# Mutations in a minibinder against AP-1 complex subunit sigma-2

The target is AP-1 complex subunit sigma-2.

Target sequence: MSSFQMQFMLLFSRQGKLRLQKWYVPLSDKEKKKITRELVQTVLARKPKMCSFLEWRDLKVVYKRYASLYFCCAVENQDNELITLEIIHRYVELLDKYFGSVCELDIIFNFEKAYFILDEFLLGGEAQETSKKNVLKAIEQADLLQENVDFQTRLFAAPT

Starting binder sequence: GSGSPSSRERRRRRRIERLILKFIRAALVYLIKYIKRRRNGDDPEEALIDFIDDIISITQAFLEELAKIL

Predicted starting complex, target first:
């Protein structure tokens, strides 16, 4: 395995509503709910205008606010938090390029696409493709296949 | 932006219209989720409360984005 491994990523609103969650470690649903609740509360209690690092349990937590969304990532203590910030920045740039001035409403409506972009960017918690052009091409091709097969399912899916 | 006053007003109006469409799309996501829960036999009160919470949340997101345009 690589020396860098993201444990999970959470996207949540200023009000604490979870918009996206991706877990790269095997945890029970009960543990995921507890971690989410505690971490969201901790992050929202801090000042929102600053990029921030904090230690939580045995993890480094890196978060940053873009528009009305908080991007929150957890990595192991030996991992580089600056690389984690770059990963957040790159994901936001990918979302912004795909959706055009991305906002929280775009993520809600297109949550499956937001997950797909993340998965093309990070496989198993490791950065797999850093070229934004190549990631966007892969997404476009997948969109053509999926829209032809199950267009209505995408419209009716809701963030969980 | 640049241009005549009527051109800037039209650009702002188009931005607002696109934002309204985004809100409607997000609201449809939650409405469909609510309908599916009712068809699946979930508790109707719990499903309604969750739907209202979701609508309140996207309304707040919409107003924050609208304030950036106005």
């Amino acid at each position: 395995m690589s020396s860098f491994q993201m444990q999970f990523m959470l996207l949540f609103s200023r009000q604490g509503k979870l918009r996206l969650q991706k877990w790269y470690v095997p945890l029970s649903d009960k543990e995921k709910k507890k971690i989410t609740r505690e971490l969201v509360q901790t992050v929202l209690a801090r000042k929102p205008k600053m990029c921030s690092f904090l230690e939580w349990r045995d993890l480094k937590v890196v978060y940053k606010r873009y528009a009305s969304l908080y991007f929150c990532c957890a990595v192991e203590n030996q991992d580089n938090e600056l690389i984690t910030l770059e990963i957040i920045h790159r994901y936001v740039e990918l979302l912004d390029k795909y959706f055009g001035s991305v906002c929280e409403l775009d993520i809600i409506f297109n949550f499956e696409k937001a997950y797909f972009i993340l998965d093309e960017f990070l496989l198993g918690g490791e950065a797999q493709e850093t070229s934004k052009k190549n990631v966007l091409k892969a997404i476009e091709q997948a969109d053509l296949l999926q829209e032809n097969v199950d267009f209505q399912t995408r419209l009716f899916a809701a963030p969980t | 932006g640049s241009g005549s006053p009527s051109s800037r007003e039209r650009r702002r109006r188009r931005r607002i219209e696109r934002l309204i469409l985004k809100f409607i799309r997000a609201a449809l996501v939650y409405l469909i989720k609510y309908i599916k829960r009712r068809r699946n036999g979930d508790d109707p009160e719990e499903a309604l409360i969750d739907f209202i919470d979701d609508i309140i949340s996207i309304t707040q997101a919409f107003l924050e984005e609208l304030a950036k345009i106005l």

All structures and effects on binding described here are a prediction model's estimates, presumably reasonable but never measured.

## Y30F/S57D/E65T

Binder Tyr30 and Ser57 both hydrogen-bond to target Arg19 and rest against target Ile108 and Lys17, respectively, while binder Glu65 lies against target Cys103. The variant Y30F/S57D/E65T scores far below the starting design, which remains the parent sequence, the best so far and the basis for further mutations. The variant cannot be placed reliably on the target, so its contacts offer no explanation.

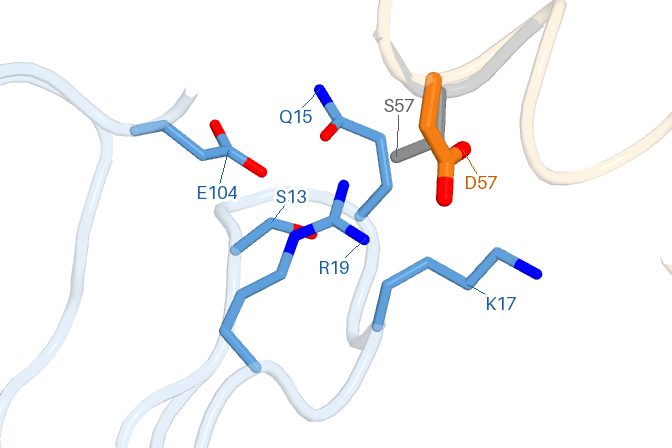
S57D laid onto the parent's pose near target Lys17, Arg19 and Glu104, with the old side chain gray, the new one orange and target residues blue. Only one of the repeated predictions is pictured each time, with dashes for its possible hydrogen bonds; the text follows the consensus of the predictions, so the two can differ.

## R25F/K36Y/E65Y

Aromatic rings replace binder Arg25, which leans on target Phe109, Lys36, which has no steady partner, and Glu65, beside target Cys103. This variant scores far below the parent sequence and has no dependable binding geometry. Either added bulk or lost charges could be responsible.

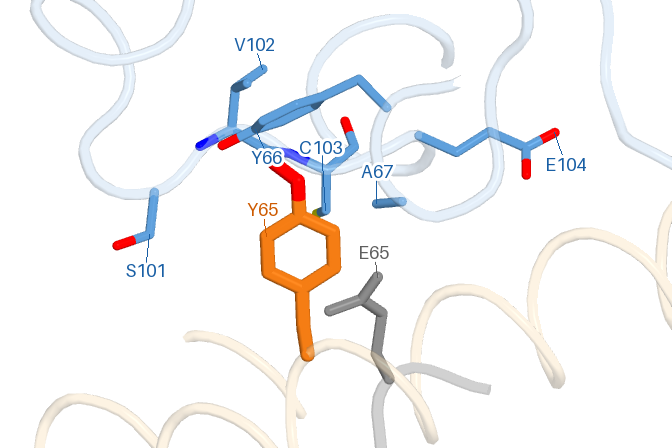
E65Y with target Ala67, Cys103 and Glu104.

## I32Y/A61E/E65R

Binder Ile32 grazes target Leu155, Ala61 sits against target Glu104 and Leu105, and Glu65 meets target Cys103. With tyrosine, glutamate and arginine in their respective places, the design scores far below the parent sequence. Its placement is uncertain, but a glutamate at position 61 could both crowd and repel target Glu104.

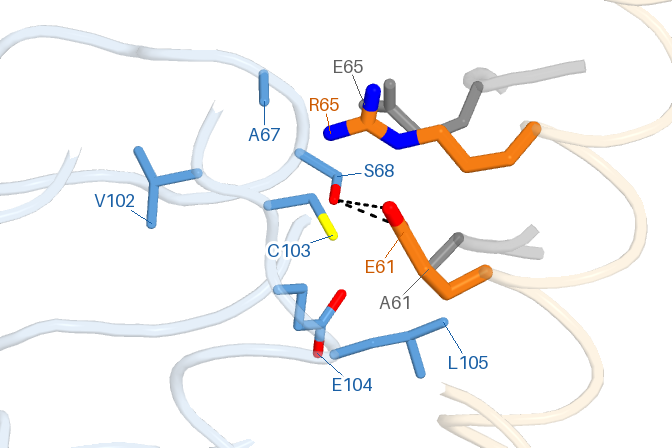
A61E and E65R beside target Cys103, Glu104 and Leu105.

## Y30I/S57D

The binder's hydrogen-bond partners for target Arg19, Tyr30 and Ser57, become isoleucine and aspartate. The pair scores far below the parent sequence, and no trustworthy complex emerges. A short, branched isoleucine may be a poor substitute for a ring spanning target Arg19 and Ile108, although its effect is not isolated.

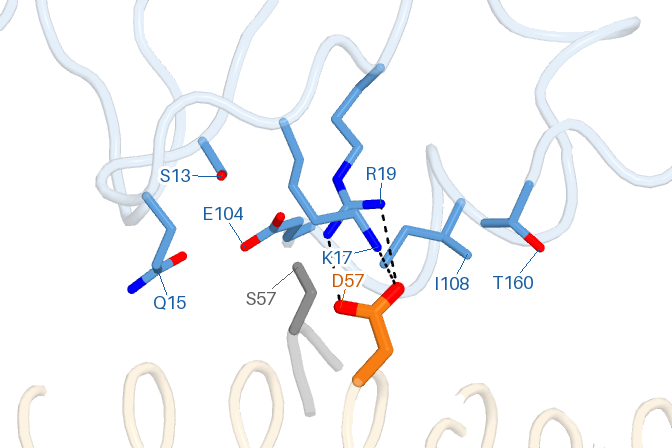
S57D among target Ser13, Gln15, Lys17 and Arg19.

## V29W/Q60L

Tryptophan replaces binder Val29, which contacts target Phe109, and leucine replaces binder Gln60, which just brushes target Gln15. The result scores below the parent sequence. The new contacts are unresolved, though the indole may be too large for the space that valine fills.

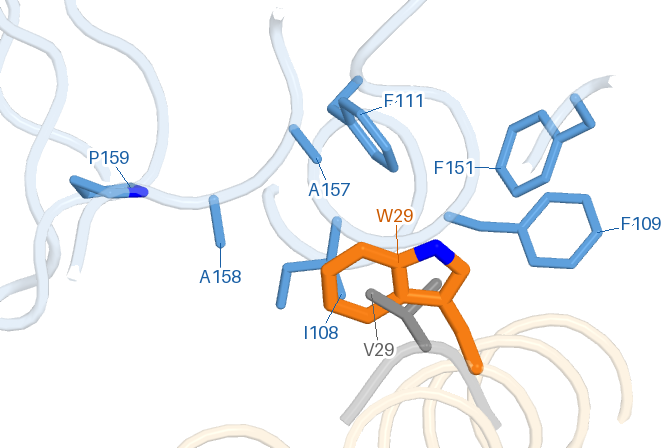
V29W with target Ile108, Phe109 and Phe111.

## V29F/I32Y/K33Q

These mutations all fall on the binder's first helix, at Val29 against target Phe109, Ile32 at the edge of target Leu155, and Lys33, which has no lasting contact. Together they score far below the parent sequence and leave the binder without a well-defined position. Crowding by a ring at position 29 is again plausible, but I32Y has also appeared in an earlier loss.

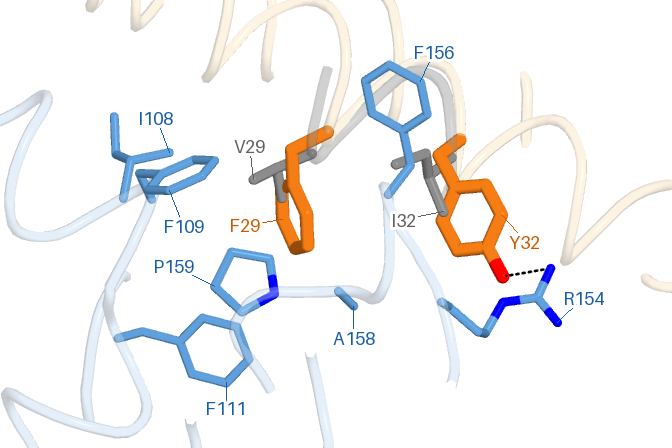
V29F and I32Y near target Ile108, Phe109 and Phe156.

## I32Y/A61D

Tyrosine at binder Ile32, marginally in contact with target Leu155, now accompanies aspartate at binder Ala61, next to target Glu104 and Leu105. The variant scores far below the parent sequence. No reliable arrangement is predicted. As with A61E, an acid facing target Glu104 is a reasonable suspect, but both variants also carry I32Y, so the causes cannot be separated.

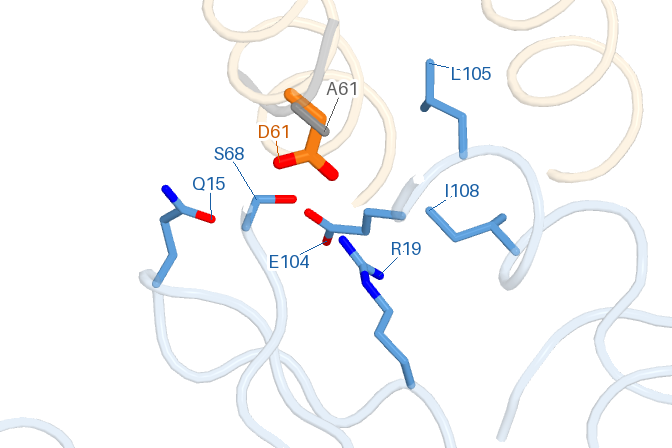
A61D laid onto the parent's pose, with target Glu104, Leu105 and Ile108.

## K22I/I58Q/E64S

Binder Lys22 lies along target Leu105 and forms a salt bridge with target Asp106. Binder Ile58 also touches that leucine, and binder Glu64 pairs with target Arg14. Changed to isoleucine, glutamine and serine, respectively, they give a design that scores below the parent sequence. Its docking is uncertain, but removing complementary charges and making a hydrophobic contact polar could each contribute.

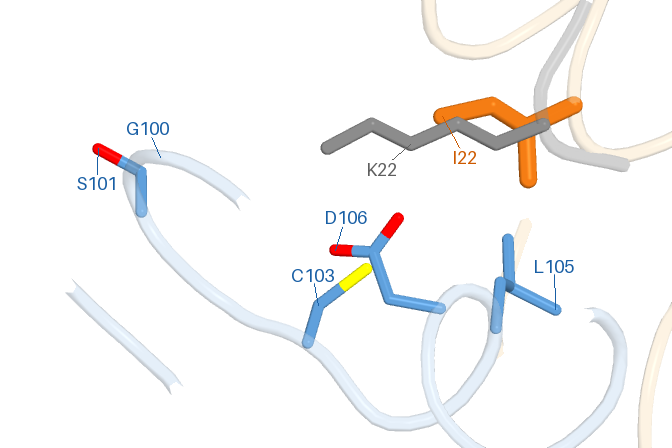
K22I laid onto the parent's pose beside target Leu105 and Asp106.

## Y30F/S57D/Q60E

Binder Tyr30 and Ser57, both hydrogen-bonded to target Arg19, become phenylalanine and aspartate, while binder Gln60, in slight contact with target Gln15, becomes glutamate. This combination scores far above the parent sequence and takes its place, so all three mutations are carried forward.

Binder Phe30 lies against target Arg19 and Ile108. Binder Asp57 forms a salt bridge with that arginine, hydrogen-bonds to target Ser13 and contacts target Gln15 and Lys17, although it sits near the like charge of target Glu104. Binder Glu60 adds a salt bridge to target Arg14 and a hydrogen bond to target Gln15.

The acids probably complement this basic stretch of the target, and an aspartate paired with target Arg19 may make the tyrosine hydroxyl dispensable. Yet Y30F/S57D fares badly alongside E65T. The difference suggests that gaining Glu60, keeping Glu65 or both matter to the binder.

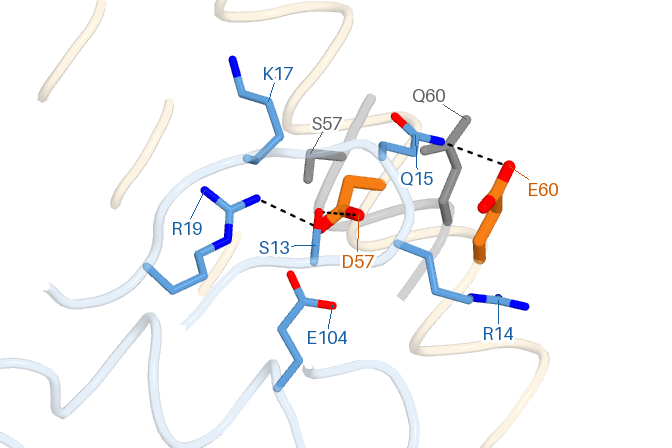
S57D and Q60E with target Ser13, Arg14, Gln15, Lys17 and Arg19.

## V29I/F62Y/K68R

In the new parent sequence, binder Val29 touches target Ile108 and Phe109, while binder Phe62 and Lys68 only skim target Leu105 and Ala67, respectively. The conservative set V29I/F62Y/K68R scores far below that parent, with no clear binding mode. Every larger residue tried at position 29 accompanies a loss, which suggests a tight fit, though none is tested alone.

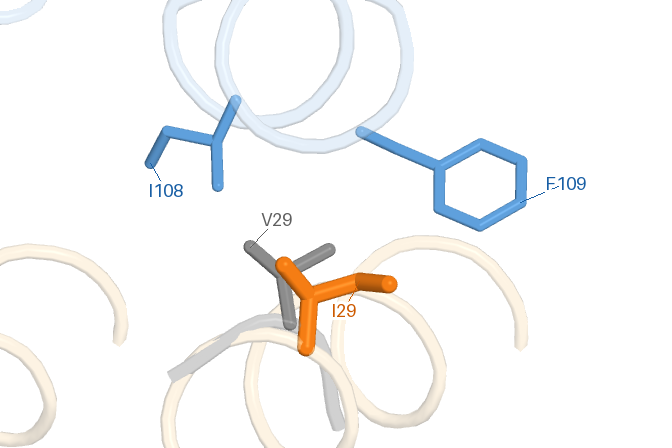
V29I laid onto the parent's pose next to target Ile108 and Phe109.

## K22M/E64D

Methionine replaces binder Lys22, the salt-bridge partner of target Asp106, and aspartate replaces binder Glu64, which now bridges target Arg14 and Arg65. The design scores far below the parent sequence and cannot be positioned with confidence. Methionine keeps much of lysine's length without its charge, whereas aspartate keeps glutamate's charge without its reach, so either ion-pairing site may suffer.

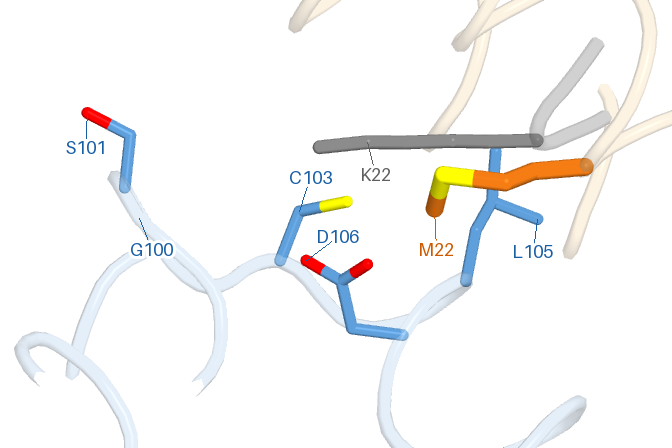
K22M with target Cys103, Leu105 and Asp106.

## R25F/I56A/A61L

Binder Arg25 rests on target Phe109, Ile56 lightly touches target Gln15, and Ala61 abuts target Glu104. Substituting phenylalanine, alanine and leucine gives a variant that scores far below the parent sequence.

Binder Phe25 keeps the contact with target Phe109, Ala56 has no steady partner, and Leu61 reaches target Glu104 and Leu105. Elsewhere, binder Asp57 gains a salt bridge to target Lys17, but binder Val29 parts from target Ile108, and target Arg19 loses both its packing with binder Phe30 and its salt bridge with binder Asp54. The larger leucine may shift the helices on the target, disturbing contacts well beyond the mutated sites.

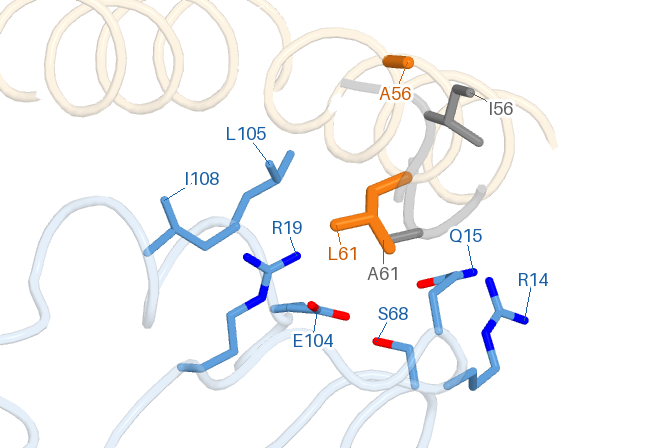
A61L and I56A with target Gln15, Glu104 and Leu105.

## A26M/D57T

Binder Ala26, against target Ile108, becomes methionine, and binder Asp57, which engages target Ser13, Gln15, Lys17 and Arg19, becomes threonine. These mutations score far below the parent sequence, and the geometry of the complex is uncertain. Threonine cannot form the salt bridge to target Arg19, and methionine may not fit where alanine does.

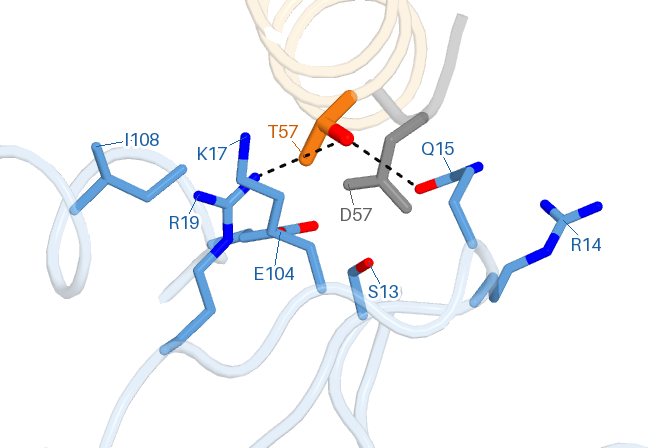
D57T among target Ser13, Gln15, Lys17 and Arg19.

## F30Q/E64H

Glutamine takes the place of binder Phe30, which covers target Arg19 and Ile108, and histidine that of binder Glu64, which pairs with target Arg14 and Arg65. The variant scores far below the parent sequence. Its contacts cannot be assigned, but losing the ring's flat packing surface, the negative charge or both is a likely cause.

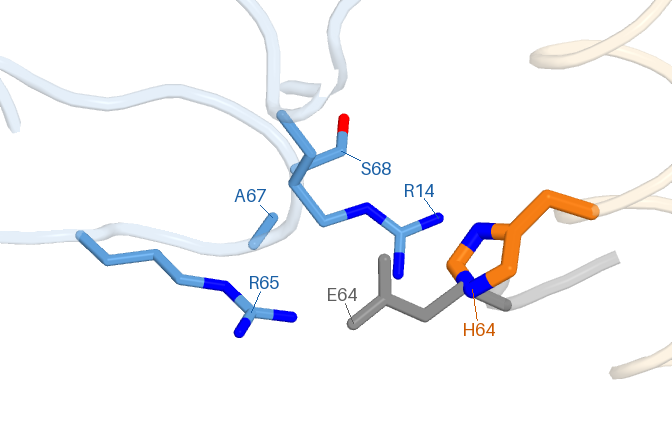
E64H near target Arg14 and Arg65.

## P44G/A61D/E65Q

Binder Pro44 has no persistent target contact, whereas Ala61 and Glu65 adjoin target Glu104 and Cys103. With glycine, aspartate and glutamine at these positions, the design scores far below the parent sequence and lacks a credible placement. An acid at position 61 now accompanies a loss without I32Y, which fits repulsion by target Glu104, although the other mutations may contribute.

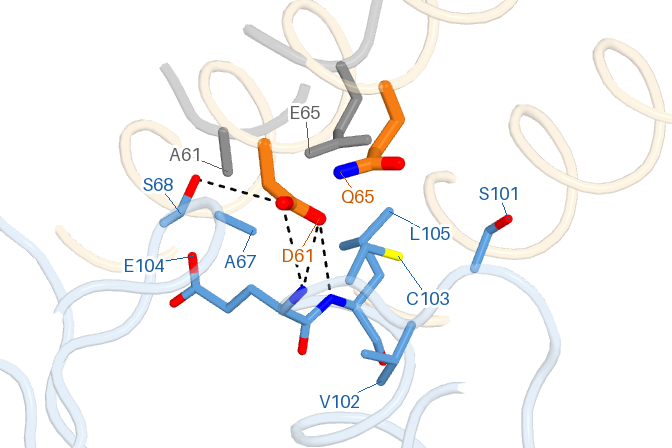
A61D and E65Q beside target Cys103, Glu104 and Leu105.

## R25L/D53S

Leucine replaces binder Arg25, against target Phe109, and serine replaces binder Asp53, in only glancing contact with target Gln15 and Lys17. This variant scores above the parent sequence, and both mutations are kept. Binder Leu25 maintains the contact with target Phe109, and binder Ser53 hydrogen-bonds to target Lys17. A compact nonpolar side chain may suit the target's ring, and serine may be better placed to meet the lysine, but neither can be credited separately.

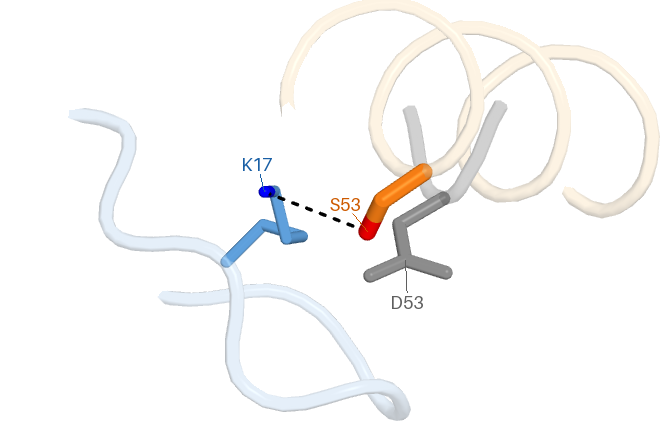
D53S with target Lys17.

## What the target wants from a binder

The best design overall carries R25L/Y30F/D53S/S57D/Q60E. It scores far above the starting design, and its interface is predicted with confidence.

Final binder sequence: GSGSPSSRERRRRRRIERLILKFILAALVFLIKYIKRRRNGDDPEEALIDFISDIIDITEAFLEELAKIL

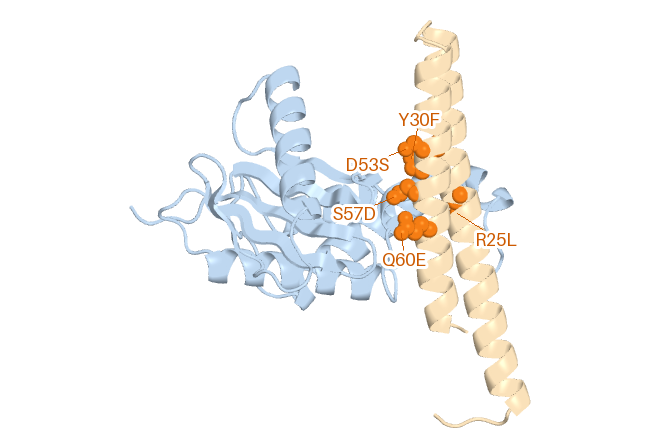
The whole final complex, with the target pale blue, the binder pale orange and the side chains that differ from the start as orange spheres.

On the binder's first helix, the predictions favor a closely fitted nonpolar face over target Ile108 and Phe109: leucine at 25, a small alanine at 26, valine at 29 and an aromatic ring at 30, which also meets target Arg19. Beside this patch, binder Lys22 supplies a positive charge for target Asp106 and joins Ile58 of the second helix against target Leu105.

On the second helix, they favor acids facing the target's basic residues. Binder Asp54 pairs with target Lys17 and Arg19, binder Asp57 with target Arg19, and binder Glu60 and Glu64 with target Arg14. Binder Ser53 offers a hydroxyl to target Lys17, Ala61 stays small and neutral against target Glu104, and Glu65 remains against target Cys103.

The predictions disfavor variants that enlarge binder positions 26, 29 or 61, put an acid at 61, give up the ring at 30, or replace Lys22, Asp57, Glu64 or Glu65. Because every variant combines mutations, these preferences are firmer for the combinations than for any single residue.